An aspartate in a loop of the target, a DUF4326 domain-containing protein from Streptomyces, is the landmark of this site: both antibody chains meet on it. Beside it lies a helical surface mixing small hydrophobic and polar side chains.

Target: MTSPPARVQRARIKGQPGMPPGAVYVGRPTRWGSPFTVAGAIDNGYAETPEQARAVCTTVFRSWLRGNRDWWMGPKADATRERILAGLPELRGRDLACWCPLPAEGETDHCHAAVLLEIANQPDKQA

Starting Fv: VH: QVQLVQSGAEVKKPGASVKVSCKAFGYTFTDYNMHWVRQAPGQGLEWVGWIIIKEDRMRYAQKFQGRVTMTRDTSISTAYMELSRLRSDDTAVYYCARTLRLARAAAIWGQGTMVTVSS VL: DIQMTQSPSSVSASVGDRVTIACRASEMIGNKLNWYQQRPGKAPQLLIYAASTLESGVPSRFSGSGSGTDFTLTINSLQPEDFATYYCQQYLLAPLTFGGGTKLEIK

Predicted complex (target, then binder):
């Protein structure tokens, strides 16, 4: 039985990729990196702690991928979103890695990689 | 002394359009953004959208996209909301509301404009 | 869109009572939550923004708490003028959705 694809944490290990073979790193500076940063959220008054900022940024990233332009609009923003959406088939079924800490068992994963995992593995609508 | 004064009540037939005005007093109009919020009789508050006054840029709730247009005239410190292809379920009081400078909280509200859509 | 679920839909209480109103967001919104009071026949008035910050002129018997997804408005020592409907609203992401409201009736 194959396990469902999961979010994994990349580790800094000298001379090693720090993640399992076959996992896709989706953090910056890859095409998959979120434009919404923890530092940006704190600096602009949307969050007071990095934990709160990760949660807020995750909500915003999910909404933005679904077409919400509230936090970032314009041709560059739209093109960035379209590049991510066009690449989602490459992520389907794959473990996704980022630097964010993994959540405790049963807790919500506040990471943009968790959003990508969810969206890339959604069933297509039936005709 | 900060105040928003809206245009008077409107009665419209289905399929028509309505344009509600909201004149601002007592502050620098371009320094703040404007929400539009509606309330059907006996019902709760529903966000219609907002306009970034300085940039003339708008965000609409999806259910109004394509039917609502928010504009402003900075020379007379007035915001407008136009809703087209009216239906009976658009009957509501429509409010304009100005934000706080640093938040999206609606601190100053107009008196409301009743729009009635009936056959 | 972020849905806001408010409870109870109505509450009946006496002058001097402590009343608590709950609001839950469908997504993490941090502290980006407003509370409004609407008296019958009037426009809404802002009570609280940023989940817990009282707007200027709001009596100290009002307080807000919570962060993330679960929020509470508390009215200590209820007064006759507090008869109103109360709404929460998230303001993290447009559309800036409201809760369904809580009607407070004074016995």
């Amino acid at each position: 039985m194959t396990s469902p694809p999961a979010r994994v944490q990349r580790a800094r290990i000298k001379g090693q990729p720090g993640m399992p073979p076959g996992a896709v790193y989706v953090g910056r500076p890859t095409r998959w990196g979120s434009p919404f940063t923890v530092a940006g959220a704190i600096d602009n008054g949307y969050a007071e702690t990095p934990e709160q900022a990760r949660a807020v940024c995750t909500t915003v990233f999910r909404s933005w991928l679904r077409g919400n332009r509230d936090w970032w609009m314009g041709p560059k923003a739209d093109a960035t979103r379209e590049r991510i959406l066009a690449g989602l088939p490459e992520l389907r079924g794959r473990d996704l890695a980022c630097w964010c800490p993994l959540p405790a068992e049963g807790e919500t994963d506040h990471c943009h990689a968790a959003v990508l995992l969810e969206i890339a593995n959604q069933p297509d609508k039936q005709a | 002394q900060v105040q928003l004064v809206q245009s008077g009540a409107e009665v419209k037939k289905p399929g028509a359009s309505v344009k509600v005005s909201c004149k601002a007093f007592g502050y620098t109009f371009t320094d703040y953004n404007m929400h539009w919020v509606r309330q059907a009789p006996g019902q709760g508050l529903e966000w219609v959208g907002w306009i970034i006054i300085k940039e003339d840029r708008m965000r609409y709730a999806q259910k109004f996209q394509g039917r609502v247009t928010m504009t402003r005239d900075t020379s007379i410190s007035t915001a407008y909301m136009e809703l087209s292809r009216l239906r009976s379920d658009d009957t509501a009081v429509y409010y304009c509301a100005r934000t706080l400078r640093l938040a999206r909280a609606a601190a100053i509200w107009g008196q409301g404009t009743m729009v009635t859509v009936s056959s | 869109d972020i849905q806001m679920t408010q409870s109870p839909s109505s509450v009946s209480a006496s002058v001097g009572d402590r009343v608590t109103i709950a609001c839950r967001a469908s997504e993490m919104i941090g502290n980006k939550l407003n509370w409004y009071q609407q008296r019958p026949g009037k426009a809404p008035q802002l009570l609280i923004y940023a989940a817990s910050t009282l707007e200027s002129g709001v009596p100290s018997r009002f307080s807000g708490s919570g962060s993330g997804t679960d929020f509470t408005l508390t009215i200590n020592s209820l007064q006759p003028e507090d008869f109103a409907t109360y709404y929460c609203q998230q303001y993290l992401l447009a559309p800036l959705t409201f809760g369904g409201g809580t009607k407070l009736e004074i016995k």

Residues are numbered sequentially along each chain, not by an antibody scheme. Every structure and binding effect here comes from a model's assessment of a predicted complex, with nothing measured.

That aspartate is target D70. At the start it forms a salt bridge with VH R104 and touches VH R59 and VL A94, while CDR-L1 and CDR-L3 cover the helical surface around target T59.

## Round 1: VH R57Y

VH R57Y, in CDR-H2, reduces predicted binding. The arginine only grazes target M73, and the tyrosine variant has no reliable placement on the target. So faint a contact does not explain the loss.

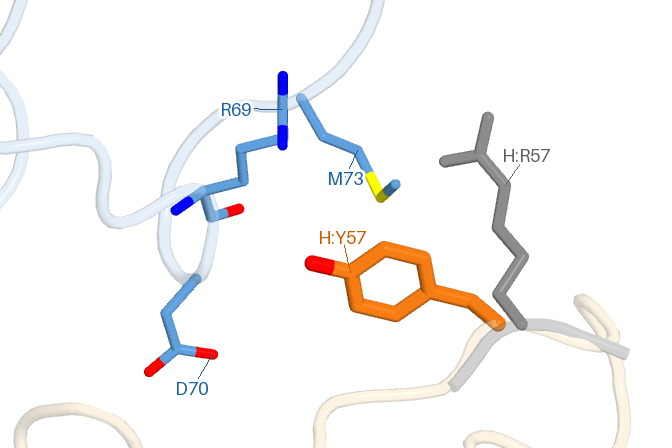
VH R57Y overlaid on the earlier design's pose, with the old side chain gray, the new one orange and target R69, D70 and M73 blue. Each close-up shows one of several predicted models, with close polar atoms joined by dashes; the description keeps to bonds found in a majority of the models.

## Round 2: VL L93F

With VL L93F, predicted binding is greatly reduced. This CDR-L3 leucine rests against target T59, V60 and S63, all helical residues. The variant's pose is uncertain, but a rigid aromatic ring plausibly fits this surface less well than leucine's branched tip.

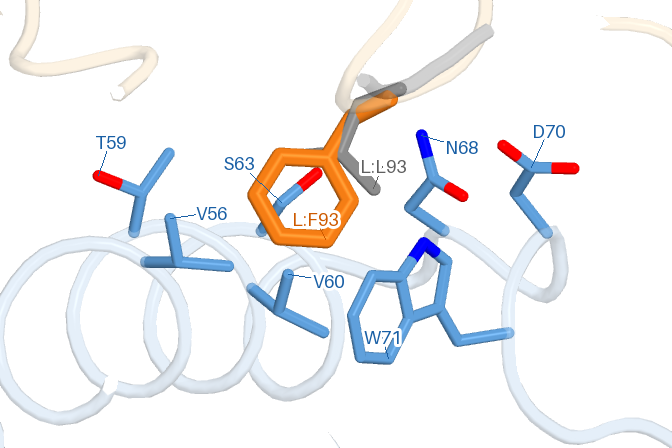
VL L93F overlaid on the earlier pose, near target T59, V60, S63 and W71.

## Round 3: VL L93K

VL L93K also sharply reduces predicted binding, leaving no dependable pose. Lysine is flexible, but it lacks the branch and brings a charge toward target V60, where shedding water is probably costly.

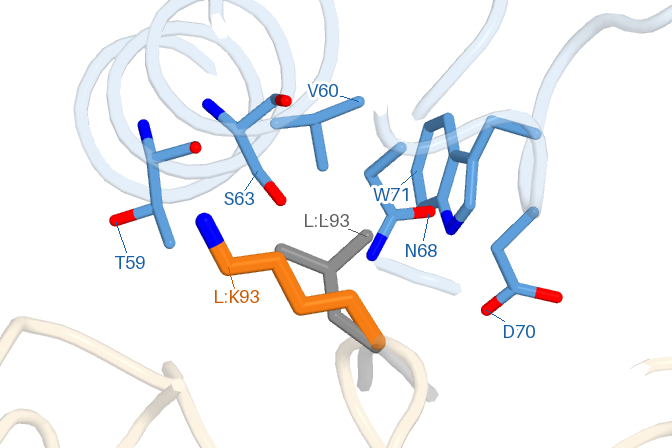
VL L93K overlaid on the earlier pose, near target T59, V60, S63 and D70.

## Round 4: VL A94K

Predicted binding is much reduced by VL A94K. The CDR-L3 alanine sits against target D70, and its backbone hydrogen-bonds to target N68 and D70. Lysine might seem a natural partner for an aspartate, yet the complex becomes uncertain. A long side chain may prevent the close approach those backbone bonds need.

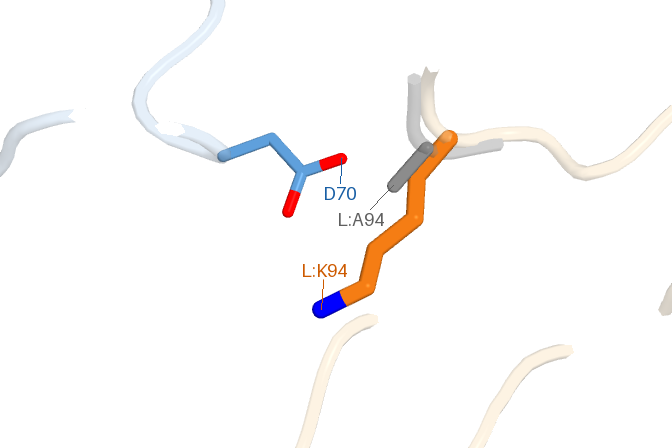
VL A94K beside target D70.

## Round 5: VL E27L

The CDR-L1 swap VL E27L reduces predicted binding by a wide margin. The glutamate lies against target T59 and forms a salt bridge with target R62. Leucine could offer packing but no charge pairing, which may be why the variant finds no convincing pose.

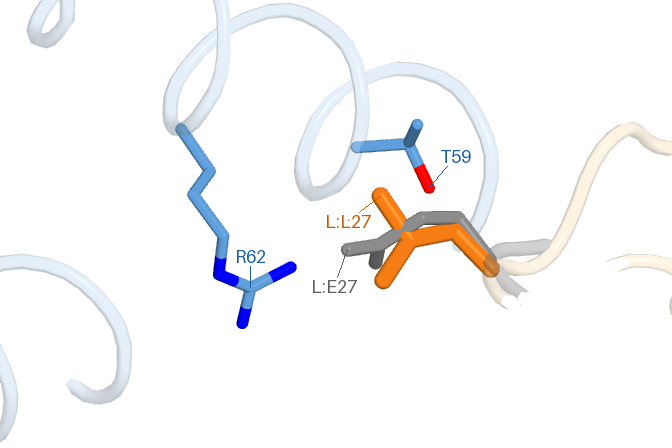
VL E27L overlaid on the earlier pose, with target T59 and R62.

## Round 6: VL E27R

Reversing the charge with VL E27R leaves predicted binding greatly reduced too, and the pose unresolved. Arginine would put a positive charge near target R62. Together, the neutral and positive replacements suggest that this design prefers an acid here.

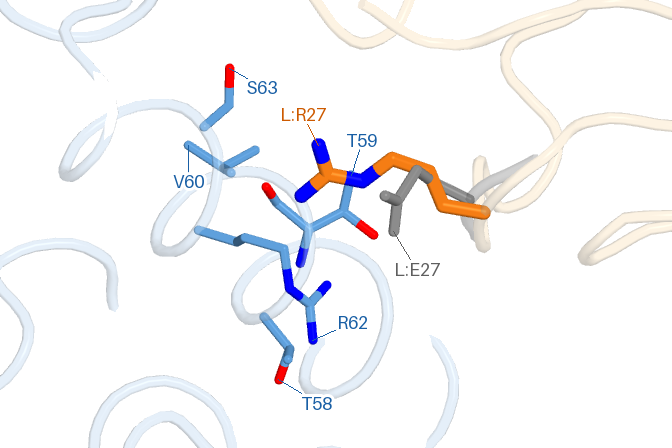
VL E27R overlaid on the earlier pose, near target T59, R62 and S63.

## Round 7: VH A103K

VH A103K, in CDR-H3, improves predicted binding and is carried forward. Neither alanine nor lysine holds a consistent contact with the target, and elsewhere VL L92 loses its packing against target Y46. The contacts do not account for the gain.

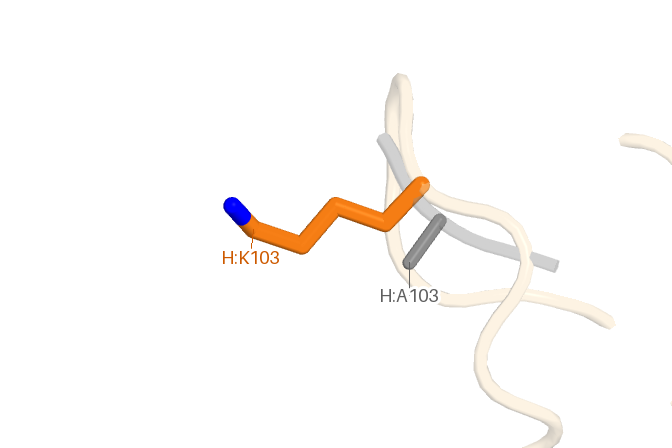
VH A103K, with no target residue close enough to draw.

## Round 8: VL L93F

Repeated on the design carrying VH K103, VL L93F again greatly reduces predicted binding. The leucine now touches target V60, S63, N68 and D70, spanning helix and loop. Phenylalanine still gives no trustworthy pose, so the apparent mismatch persists in this background.

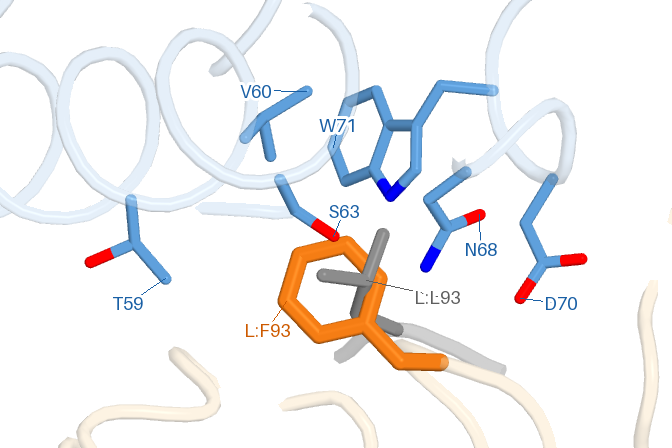
VL L93F among target V60, S63, N68 and D70.

## Round 9: VL M28L

Predicted binding is reduced with VL M28L. The CDR-L1 methionine lies against target A55 and H110 while its backbone hydrogen-bonds to target T59. Leucine keeps the backbone bond but loses the side-chain packing, and neighbouring VL E27 comes away from target T59. Methionine's longer, unbranched chain seems to reach a surface that leucine cannot.

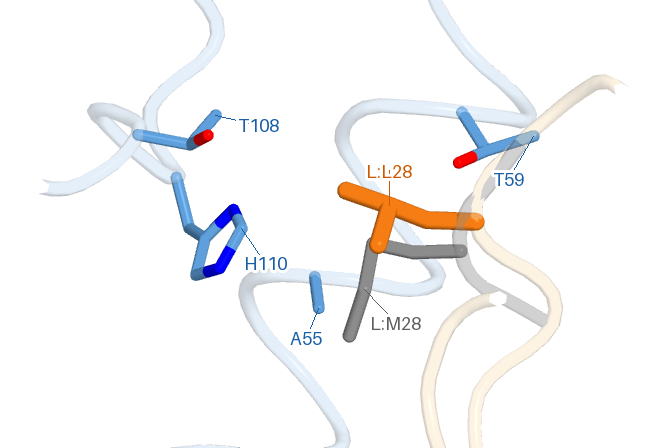
VL M28L with target A55, T59, T108 and H110.

## Round 10: VL L93S

VL L93S brings a large reduction in predicted binding, and the variant cannot be placed with confidence. Small, polar serine probably leaves bare the patch that leucine covers around target V60 and S63. Excess bulk therefore cannot be the only problem at this position.

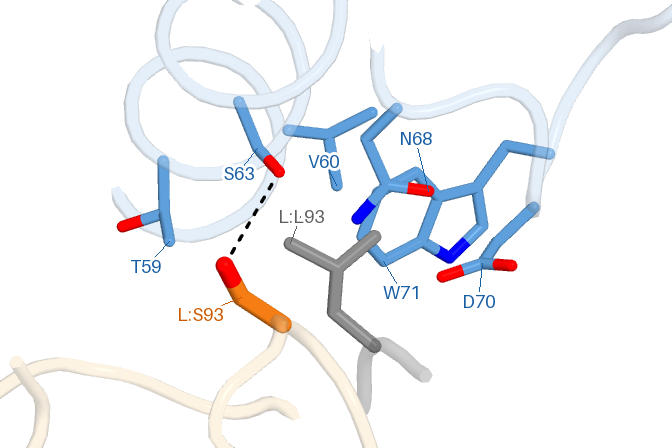
VL L93S among target V60, S63, N68 and D70.

## Round 11: VL G30V

With VL G30V, predicted binding is improved, and the swap joins VH A103K in the best design so far. The CDR-L1 glycine only brushes target Q52 and V56, whereas valine settles against target Q52, A55 and V56. A compact hydrophobic side chain suits these neighbouring helical turns, and covering them likely supplies the gain.

The rest of the loop adjusts. VL K32 gains a hydrogen bond to the backbone of target Y46, VL M28 leaves target A55, and VL E27 loses both its contact with target T59 and its salt bridge to target R62. That bridge is apparently dispensable here, so it may not be the whole explanation for rounds 5 and 6.

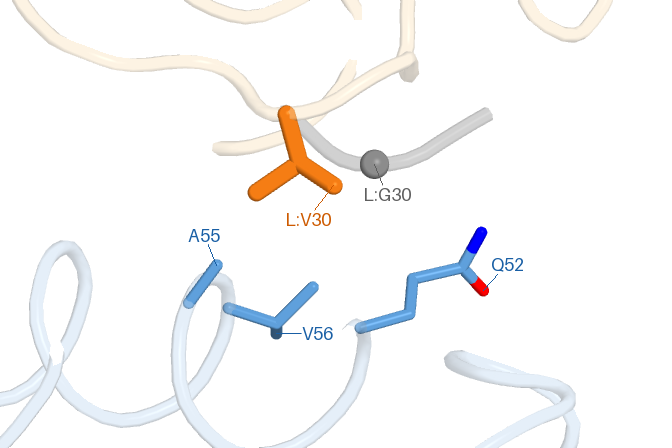
VL G30V with target Q52, A55 and V56.

## Round 12: VL N31P

Next door, VL N31P strongly reduces predicted binding. Proline makes fuller contact with target Q52 than the asparagine does, and VL K32 picks up a hydrogen bond to the backbone of target G45, but VL V30 loses target V56. Proline restricts the backbone and removes its amide hydrogen, so it may bend CDR-L1 out of a favourable shape. Added contacts need not mean a better interface.

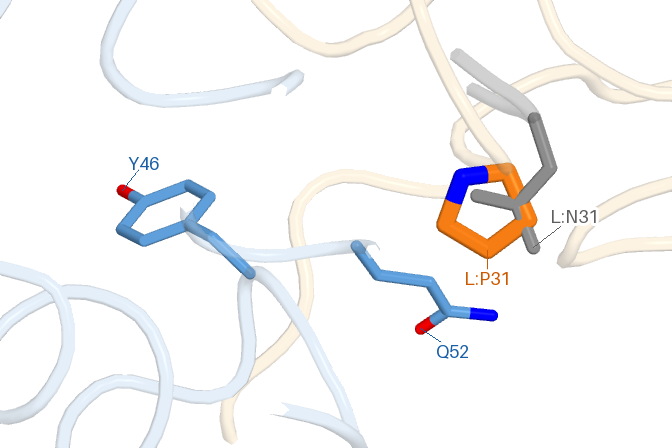
VL N31P with target Y46 and Q52.

## Round 13: VL E55Q

Predicted binding is essentially unchanged by VL E55Q, and the swap is not kept. Neither side chain at this CDR-L2 position engages the target steadily, which fits with the charge mattering little.

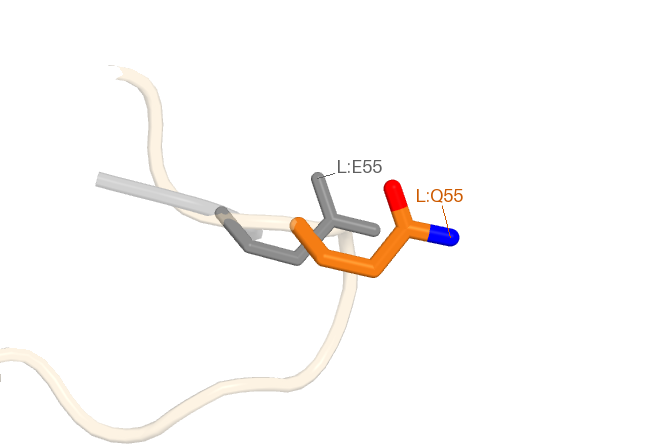
VL E55Q, with no target residue near enough to show.

## Round 14: VL L93N

VL L93N reduces predicted binding severely. In the best design so far the leucine leans on target S63, while the asparagine variant has no settled pose. Asparagine is close to leucine in size and branching but polar, suggesting that hydrophobic character matters as well as shape.

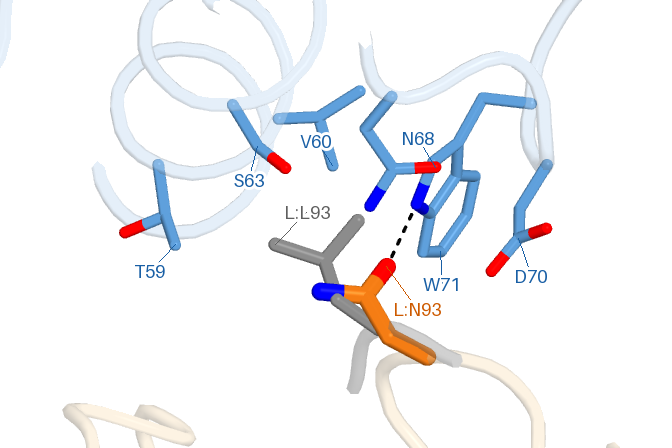
VL L93N near target V60, S63, N68 and W71.

## Round 15: VL L93H

With VL L93H, predicted binding is again far reduced. No reliable pose shows what becomes of the contact with target S63. Histidine is both flat and polar, combining features that seem unwelcome in the other replacements.

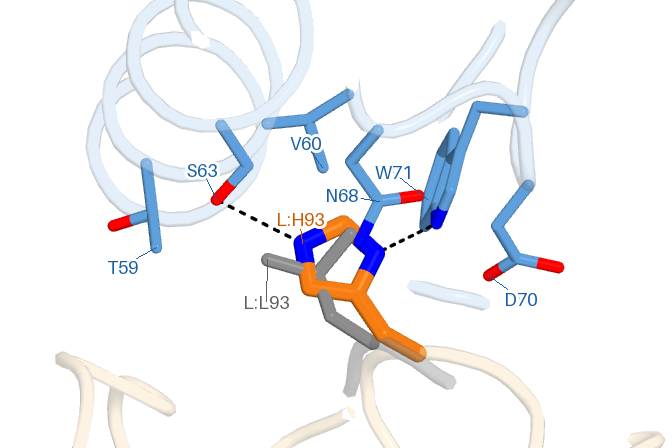
VL L93H near target V60, S63, N68 and W71.

## Round 16: VL N31S

VL N31S reduces predicted binding, though less than proline does. Asparagine's glancing touch on target Q52 gives way to no steady contact at all. Since both more and less contact with target Q52 accompany a loss, the asparagine may matter mainly for the shape of CDR-L1.

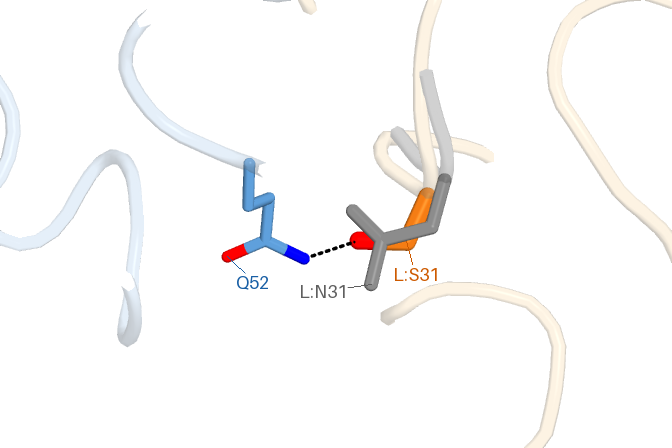
VL N31S beside target Q52.

## Round 17: VL K32S

Predicted binding is improved by VL K32S, which is kept. The CDR-L1 lysine hydrogen-bonds to the backbone of target Y46, a residue that serine merely skims.

The new contacts appear elsewhere. VH K103 now hydrogen-bonds to the backbone of target G45, VL Y91 lies against target Y46, and VL M28 returns to target A55 as VL V30 leaves it. Shortening VL K32 plausibly lets CDR-H3 and CDR-L3 close in on this target loop, with the VH lysine taking over as hydrogen-bond donor.

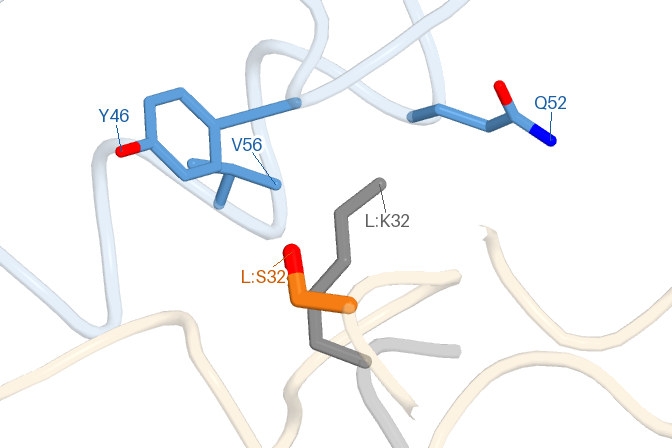
VL K32S with target Y46, Q52 and V56.

## What the target wants

The best design overall is VH A103K + VL G30V + VL K32S, with a confidently modelled interface and predicted binding greatly improved over the start.

Its sequence: VH: QVQLVQSGAEVKKPGASVKVSCKAFGYTFTDYNMHWVRQAPGQGLEWVGWIIIKEDRMRYAQKFQGRVTMTRDTSISTAYMELSRLRSDDTAVYYCARTLRLKRAAAIWGQGTMVTVSS VL: DIQMTQSPSSVSASVGDRVTIACRASEMIVNSLNWYQQRPGKAPQLLIYAASTLESGVPSRFSGSGSGTDFTLTINSLQPEDFATYYCQQYLLAPLTFGGGTKLEIK

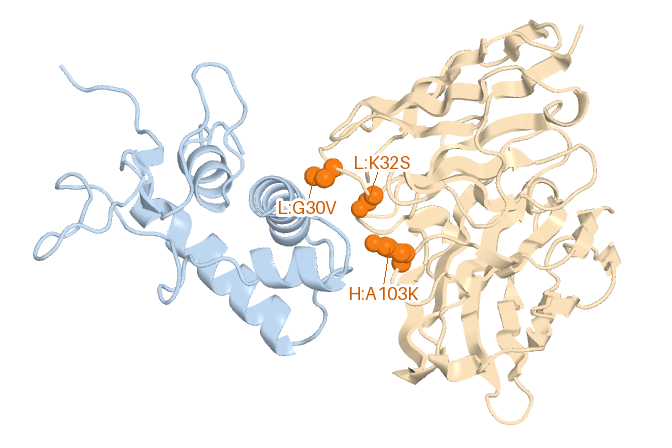
The whole final complex, with the target pale blue, the binder pale orange and the side chains that differ from the start as orange spheres.

Around target D70, the predictions favor positive charge from VH and a close backbone approach from VL. VH R59 and R104 both form salt bridges with it in the final model, although neither is varied here. VH R59 also hydrogen-bonds to the backbone of target R69 and D70, and VH R104 to target Y46. VL A94 bonds through its own backbone to target N68 and D70 and is probably best left small.

Along the helical surface, they favor well-fitted aliphatic side chains: VL M28 reaching target A55 and H110, VL V30 on target Q52 and V56, VL L92 against target Y46, T59 and V60, and VL L93 on target V60. Near target G45 and Y46, they favor a small residue at VL 32 alongside lysine at VH 103 and the ring of VL Y91.

The predictions argue most strongly against aromatic, charged or polar replacements for VL L93, lysine at VL 94, proline at VL 31, and leucine or arginine at VL 27. They also favor keeping methionine over leucine at VL 28, and retaining VH R57 and VL N31, whose faint contacts understate the predicted cost of replacing them.